# Designing a minibinder against Vibrio 5-hydroxyisourate hydrolase

The target is 5-hydroxyisourate hydrolase from Vibrio.

Target sequence: MPTISCHVLDTAQGLPAPNIDVSLFVLGQQQPIATGITDIDGRVVLDTSNQSIESNTLQLRFYTADYCLAQYKSAFYPFVDVHFTVDPEQRYHIPLLLSPYAYSTYRGS

Starting binder sequence: QPAAFARANREHLRAMLRNLKRALKAIEEDESEDFVFTQVLSDENAYLQFDFSGSKEEVKREMEALIKELEEFLAQ

Backbone model:
Amino acid sequence: MPTISCHVLDTAQGLPAPNIDVSLFVLGQQQPIATGITDIDGRVVLDTSNQSIESNTLQLRFYTADYCLAQYKSAFYPFVDVHFTVDPEQRYHIPLLLSPYAYSTYRGS
Amino acid sequence: QPAAFARANREHLRAMLRNLKRALKAIEEDESEDFVFTQVLSDENAYLQFDFSGSKEEVKREMEALIKELEEFLAQ
């Protein structure tokens, strides 16, 4: 089971982005296999320990709208989706660099 | 040069430039050999998406080229 962690940074304010709901899906499935909420440091770990993953393609969904409405009085993105491939037993860290109308994400291997 | 720069809001483009520079620094400091990087800007008038993958040096080179084009556009 891969270990998935996320870190959301509000690049417009230069601050972590707390209280963002994050869901992890196997590509093509409607129900998330893990969910979480970013903490005061903008971090969350998604627990996949109870899941059997047959696909190596996962999707994160960051529900950024409420955060953006509270901070910028507008929410252009209803959510942000990031797709990535995984190997079992690997650790993945997925940062999201968020601003009102732009975002960046990256990962290394 | 993306023609969509002219359609996008200039302040949103400046935010994208900041995101790119922060991400480039983070990638430079990361020990990984290969990267996948995505940059999105979406506003009422424009949608921009850039996806770079490959070795660290290849991804950095593409990000630097994008930064340069964006800086040149914004300087006009």
């Amino acid at each position: 089971m891969p270990t998935i962690s996320c870190h959301v940074l509000d690049t417009a304010q230069g601050l972590p982005a707390p209280n963002i709901d994050v869901s992890l899906f196997v590509l093509g499935q409607q129900q998330p296999i893990a969910t979480g909420i970013t903490d005061i440091d903008g971090r969350v770990v998604l627990d996949t320990s109870n899941q059997s993953i047959e696909s190596n393609t996962l999707q994160l969904r960051f529900y950024t709208a409420d955060y953006c409405l509270a901070q910028y009085k507008s929410a252009f993105y209803p959510f942000v989706d990031v797709h990535f491939t995984v190997d079992p037993e690997q650790r993945y860290h997925i940062p999201l660099l968020l601003s009102p109308y732009a975002y960046s994400t990256y990962r290394g291997s | 040069q993306p023609a969509a720069f002219a359609r996008a809001n200039r302040e949103h483009l400046r935010a994208m430039l900041r995101n790119l520079k922060r991400a480039l620094k983070a990638i430079e400091e990361d020990e990984s050999e290969d990267f996948v990087f995505t940059q999105v800007l979406s506003d009422e008038n424009a949608y921009l998406q850039f996806d770079f993958s490959g070795s660290k040096e290849e991804v950095k080179r593409e990000m630097e080229a994008l930064i340069k084009e964006l800086e040149e556009f914004l300087a006009q």

All structures and binding outcomes described here are computed predictions rather than measurements.

## Design 1: I27A/V40A

Q: Is the binder weaker or stronger with I27A/V40A?

A: Far weaker, by prediction, so the starting sequence remains the working design. There, binder I27 in the second helix rests against target Y106, while V40 in the binder's first strand pairs backbones with target Y103 and packs against it. The variant cannot be placed reliably on the target. Alanine may offer these tyrosines too little nonpolar surface, though either substitution could be responsible.

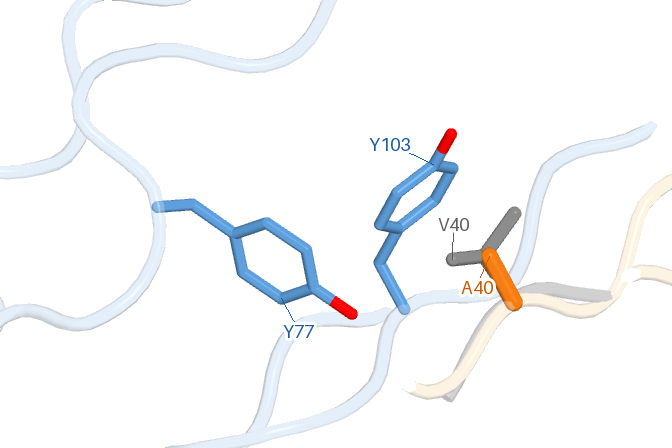
V40A beside target Y77 and Y103, with the old side chain gray, the new one orange and target residues blue. Dashes in these pictures mark polar contacts in a single prediction; a bond that most other predictions lack is treated as absent in the text.

## Design 2: F35L/E44L

Q: Could F35L/E44L boost binding?

A: No, predicted binding falls sharply, and the pair is dropped. Binder F35, on the strand, lies across target Y106, R107 and G108, whereas loop residue E44 only grazes target F76. No dependable bound structure emerges for the variant. Losing the broad aromatic ring is a plausible cause, but its effect cannot be separated from that of E44L.

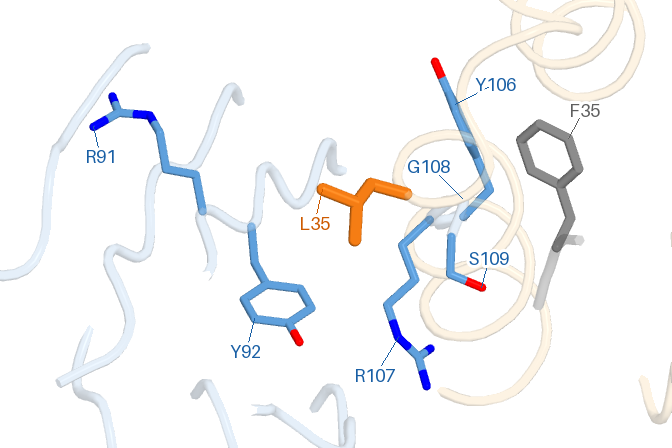
F35L laid onto the earlier design's pose, near target Y106, R107, G108 and S109.

## Design 3: H12Y/D43K

Q: Is H12Y/D43K a good or a bad idea for binding?

A: A bad one: predicted affinity drops steeply, and neither substitution is kept. Binder H12 on the helix and D43 on the strand both touch target Y101 in the working design. With a larger ring at one position and a reversed charge at the other, the binder's placement becomes uncertain. Either might disturb the fit around that tyrosine.

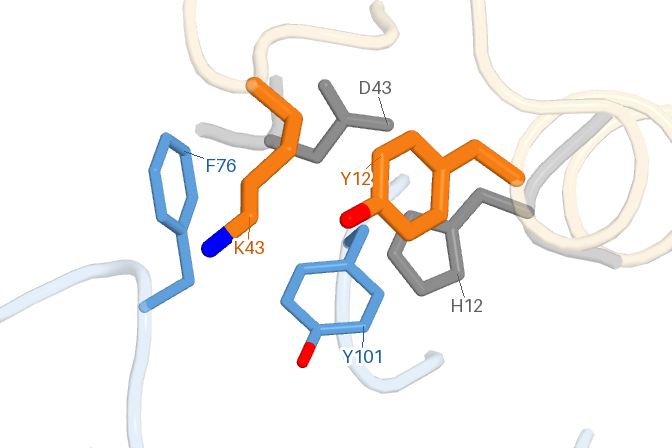
H12Y and D43K with target F76 and Y101.

## Design 4: V36E/L41V

Q: Does V36E/L41V favor binding or disfavor it?

A: It favors binding in the prediction and becomes the working design. Binder E36 keeps valine's packing and backbone hydrogen bond with target R107 and adds a salt bridge to it. Farther along the strand, L41 sat against target A102, while the shorter V41 only brushes target Y77, Y101 and A102. Binder S42 also trades packing on target Y77 for a new hydrogen bond to it. The charge pairing is an attractive explanation, although neither substitution is tested alone.

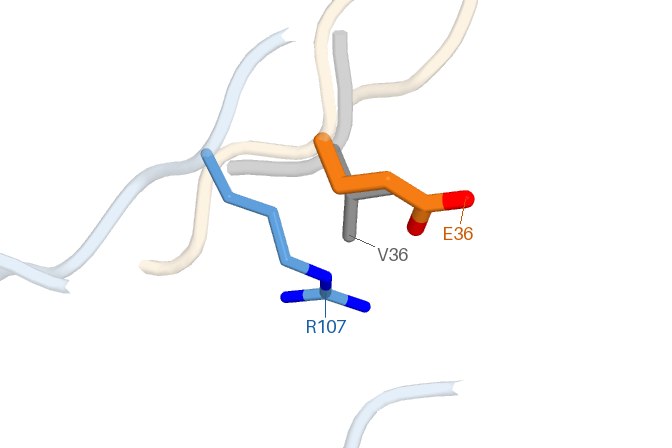
V36E next to target R107.

## Design 5: E33R/E36F

Q: Is the E33R/E36F variant worth pursuing for binding?

A: No, it is predicted to bind worse, so the working design stands. Binder F36 spreads over target V82, F84, I94 and T105 through R107, but cannot form the salt bridge. R33 loses the backbone hydrogen bond that E33 made to target S109, and binder S32 and D34 also let go of the target's C-terminal end. The added nonpolar contact apparently does not repay these losses.

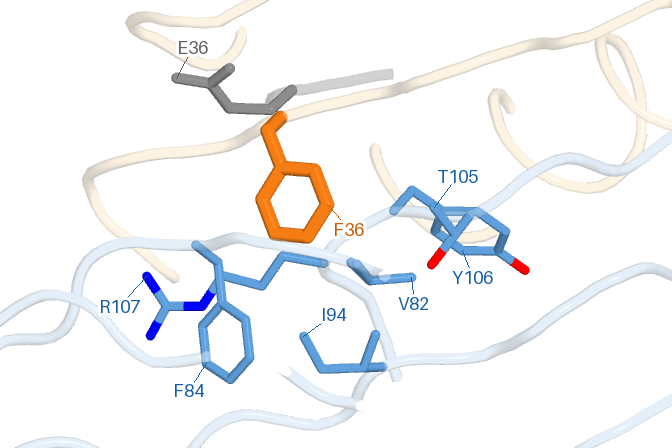
E36F among target V82, F84, I94, T105, Y106 and R107.

## Design 6: Q39N/V40M

Q: Weaker or stronger: the binder with Q39N/V40M?

A: Weaker, as modelled, and the pair is set aside. On the binder strand, Q39 hydrogen-bonds to target S104 and the backbone of target Y103. Asparagine, one carbon shorter, retains only the bond to S104. M40 keeps valine's contacts with target Y103. The amide's reduced reach may explain the decline, though the larger methionine could contribute.

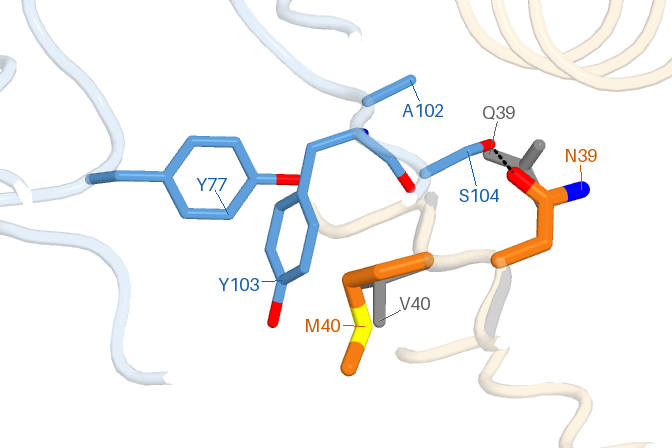
Q39N and V40M with target Y77, A102, Y103 and S104.

## Design 7: D34S

Q: Could D34S strengthen the binder's hold on the target?

A: No, computed binding stays about level, and D34 is retained. Serine preserves this strand position's backbone hydrogen bond to target S109 and forms a further hydrogen bond with the same residue. Such a bond may bring little because polar groups must give up bonds to water to make it.

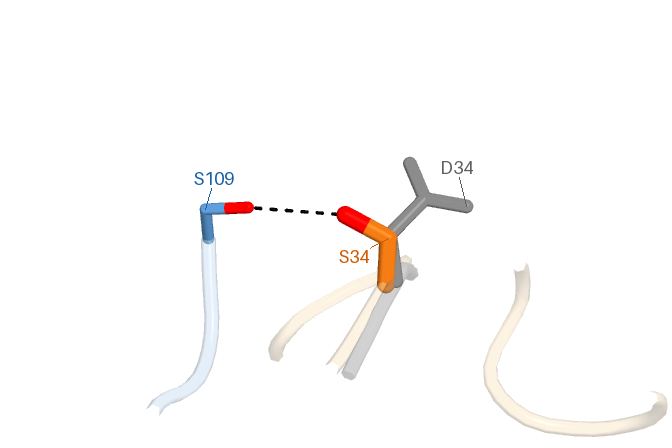
D34S beside target S109.

## Design 8: F37L/Q39K

Q: F37L/Q39K: good idea or bad idea for binding?

A: Bad idea, with a large predicted loss, so the working design is unchanged. Binder F37 normally nestles against target S104 and Y106, and Q39 hydrogen-bonds to target Y103 and S104. The variant yields no trustworthy complex. Leucine lacks the flat ring, and charged lysine cannot accept hydrogen bonds as glutamine can, so either may undermine the middle of the strand.

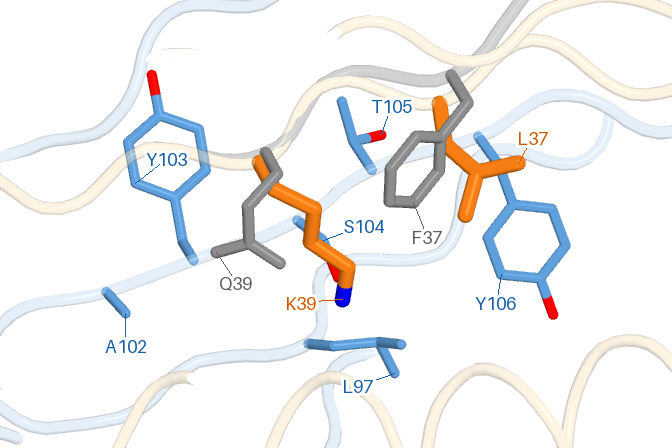
F37L and Q39K with target L97 and A102 through Y106.

## Design 9: H12F/R22I

Q: Does H12F/R22I help binding or hinder it?

A: It is predicted to hinder binding and is not carried forward. Binder F12 touches target Y101 as histidine did. Farther along the helix, R22 leaned on target L9, whereas I22 meets target T11 and L97 instead. Both positions still engage the target, so the contacts do not clearly explain the loss.

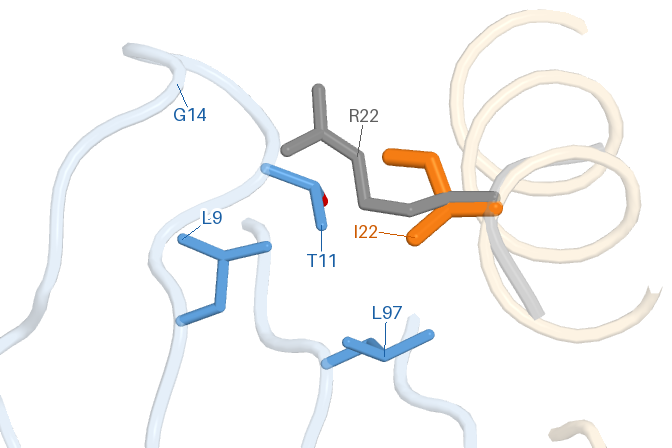
R22I near target L9, T11, G14 and L97.

## Design 10: T38N/D43M

Q: Is T38N/D43M worth taking further?

A: No, its predicted binding is far worse. Binder N38 maintains threonine's backbone pairing with target T105, but M43 gives up aspartate's contact with target Y101 and merely skims target F76. That loss may matter, as may asparagine's lower preference for strands.

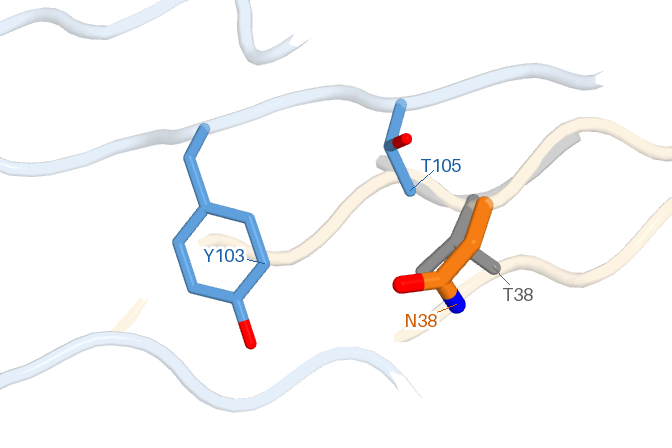
T38N with target Y103 and T105.

## Design 11: D43T

Q: Does D43T make the binder weaker or stronger?

A: Much weaker, according to the prediction, so D43 stays. Threonine still lies against target Y101, while neighboring binder S42 exchanges its hydrogen bond to target Y77 for packing and a backbone-mediated bond. These modest shifts hardly explain so large a loss. Still, this lone substitution shows that position 43 is sensitive, perhaps because aspartate's charge or shape suits the end of the strand.

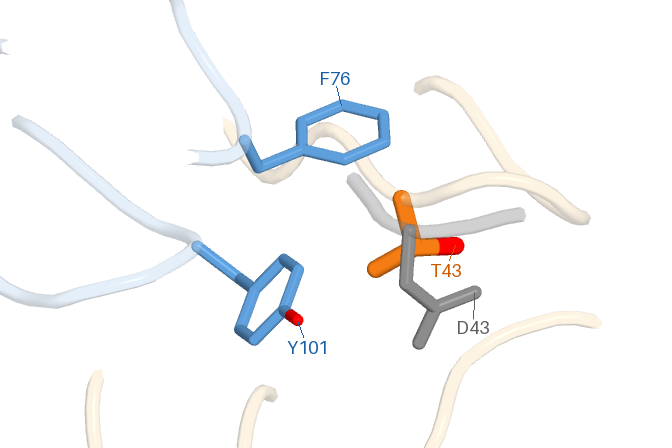
D43T beside target F76 and Y101.

## Design 12: A26E/D43E

Q: Could A26E/D43E raise affinity for the target?

A: No, it is expected to lower affinity, and both are discarded. On the binder helix, E26 still meets target Y106 but brings a charge where alanine had a methyl group. E43 leaves target Y101 and only grazes target F76. New hydrogen bonds from binder N19 to target S99 and A102 do not rescue the design. Negative charge alone may be insufficient at position 43, although A26E clouds that inference.

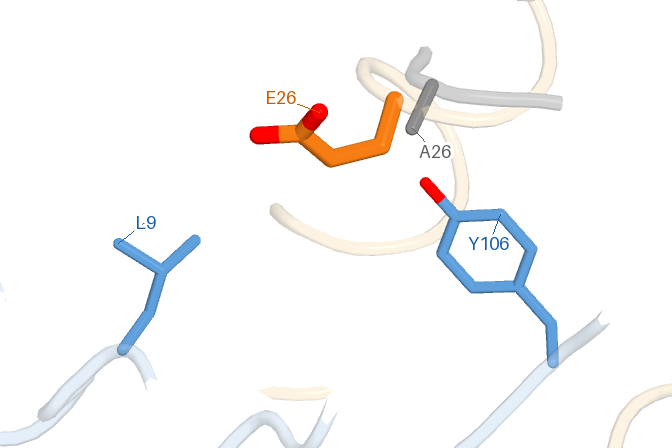
A26E with target L9 and Y106.

## Design 13: H12V/A26V

Q: Is H12V/A26V a good move or a bad one for binding?

A: A bad one, as modelled binding falls a long way and the working design holds. The binder's new valines keep their predecessors' partners, target Y101 for position 12 and target Y106 for position 26, and binder R22 gains contact with target T11. The contacts leave the result unexplained. One possibility is that valine, which branches close to the backbone, is poorly suited to this helix.

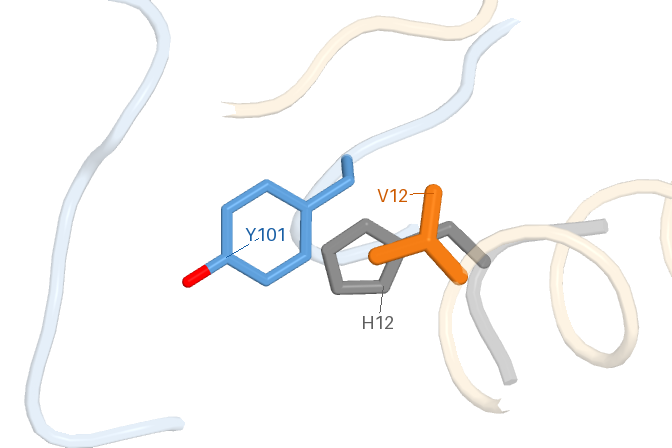
H12V next to target Y101.

## Design 14: S32T/E36L

Q: Is binding favored or disfavored by S32T/E36L?

A: Disfavored, the prediction says, and the pair is left behind. In the binder loop, T32 touches target G108 and S109 just as serine did. L36 keeps the backbone bond to target R107 but loses the packing and salt bridge, and binder E33 no longer pairs with target S109. As in design 5, replacing E36 accompanies a decline, which supports a role for its charge without isolating it.

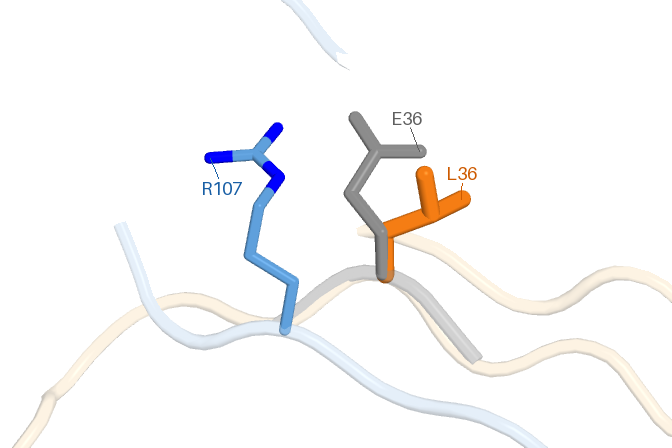
E36L beside target R107.

## Design 15: I27M

Q: Does the I27M variant merit pursuing?

A: No, it is computed to bind less well, so I27 remains. Both side chains reach from the binder helix to target Y106, and the contacts reveal no cause. The more rigid, branched isoleucine may fit the ring better, whereas methionine has more flexibility to lose on binding.

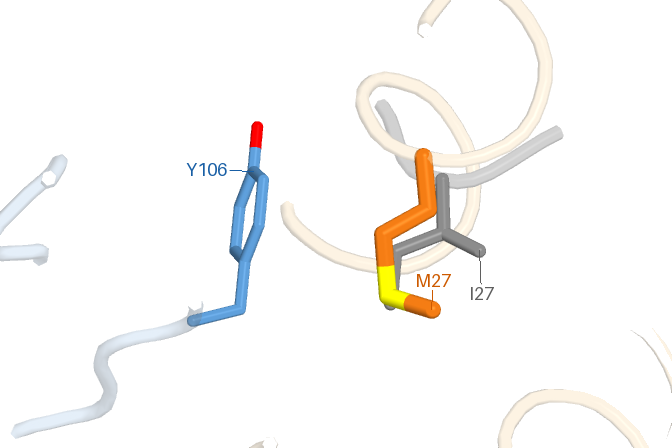
I27M next to target Y106.

## Design 16: A8L/N19V

Q: Weaker or stronger with A8L/N19V?

A: Stronger, by prediction, and this becomes the working design. On the binder helix, N19 hydrogen-bonded to target T11 and the backbone of target L97. V19 gives up those bonds and settles among target T11, L97, A102, Y103 and S104, while binder R22 gains contact with L97. Loop position 8 makes no lasting target contact before or after. Nonpolar packing at position 19 is thus the likelier cause, though an indirect effect of A8L is possible.

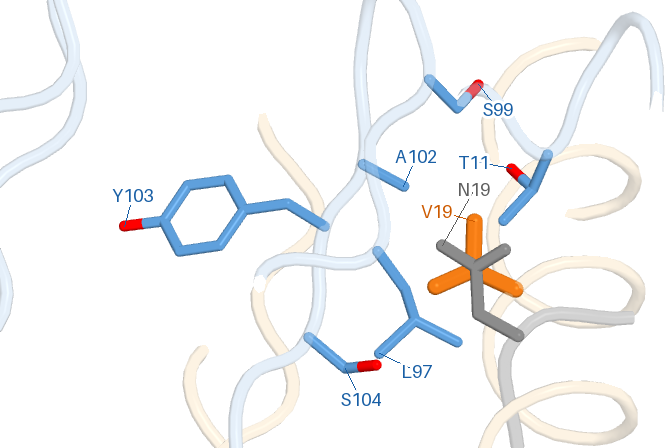
N19V among target T11, L97, S99, A102, Y103 and S104.

## Design 17: A15E

Q: Could A15E boost binding?

A: Yes, predicted binding improves, and the substitution joins the working design. On the binder helix, A15 scarcely reached target S99 and A102. The longer glutamate lies against target P100 and Y101 and hydrogen-bonds to S99 and the Y101 backbone. As the only substitution, it earns the credit, probably because its carboxylate can reach hydrogen-bond donors at this turn of the target.

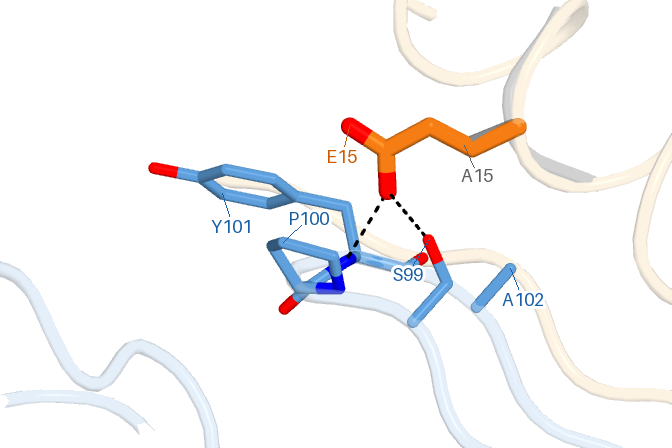
A15E with target S99, P100, Y101 and A102.

## A8L/A15E/N19V/V36E/L41V together

Design 17 is the best overall. It is predicted to bind far better than the starting design, and its interface is modelled with confidence.

Final binder sequence: QPAAFARLNREHLREMLRVLKRALKAIEEDESEDFEFTQVVSDENAYLQFDFSGSKEEVKREMEALIKELEEFLAQ

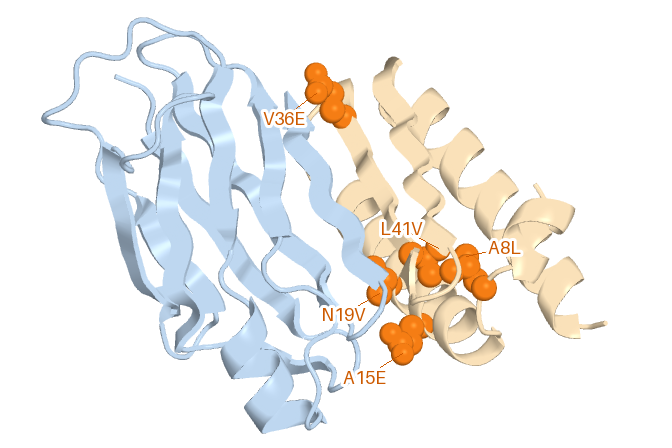
The whole final complex, with the target pale blue, the binder pale orange and the side chains of A8L/A15E/N19V/V36E/L41V as orange spheres.

## What this target wants from a binder

The predictions favor a binder strand, spanning positions 33 to 43, that pairs backbones with the target from Y101 to S109. Along it, they favor aromatic F35 and F37 against target Y106, acidic E36 opposite target R107, the long amide of Q39 and nonpolar V40 at target Y103, small polar S42 by target Y77, and aspartate at 43 beside target Y101. Binder position 34 tolerates serine.

On the binder helix, they favor H12 by target Y101, glutamate at 15 reaching target S99 and Y101, a compact nonpolar residue at 19 near target L97, R22 across target L9, and A26 and I27 against target Y106.

Single substitutions support E15, I27 and D43 most directly; the other preferences rest on paired substitutions or modelled contacts. The predictions argue against replacing binder D43, trimming the side chains that cover target Y103 and Y106, or exchanging binder E36 for a hydrophobic residue. They also caution against treating every added contact as a gain.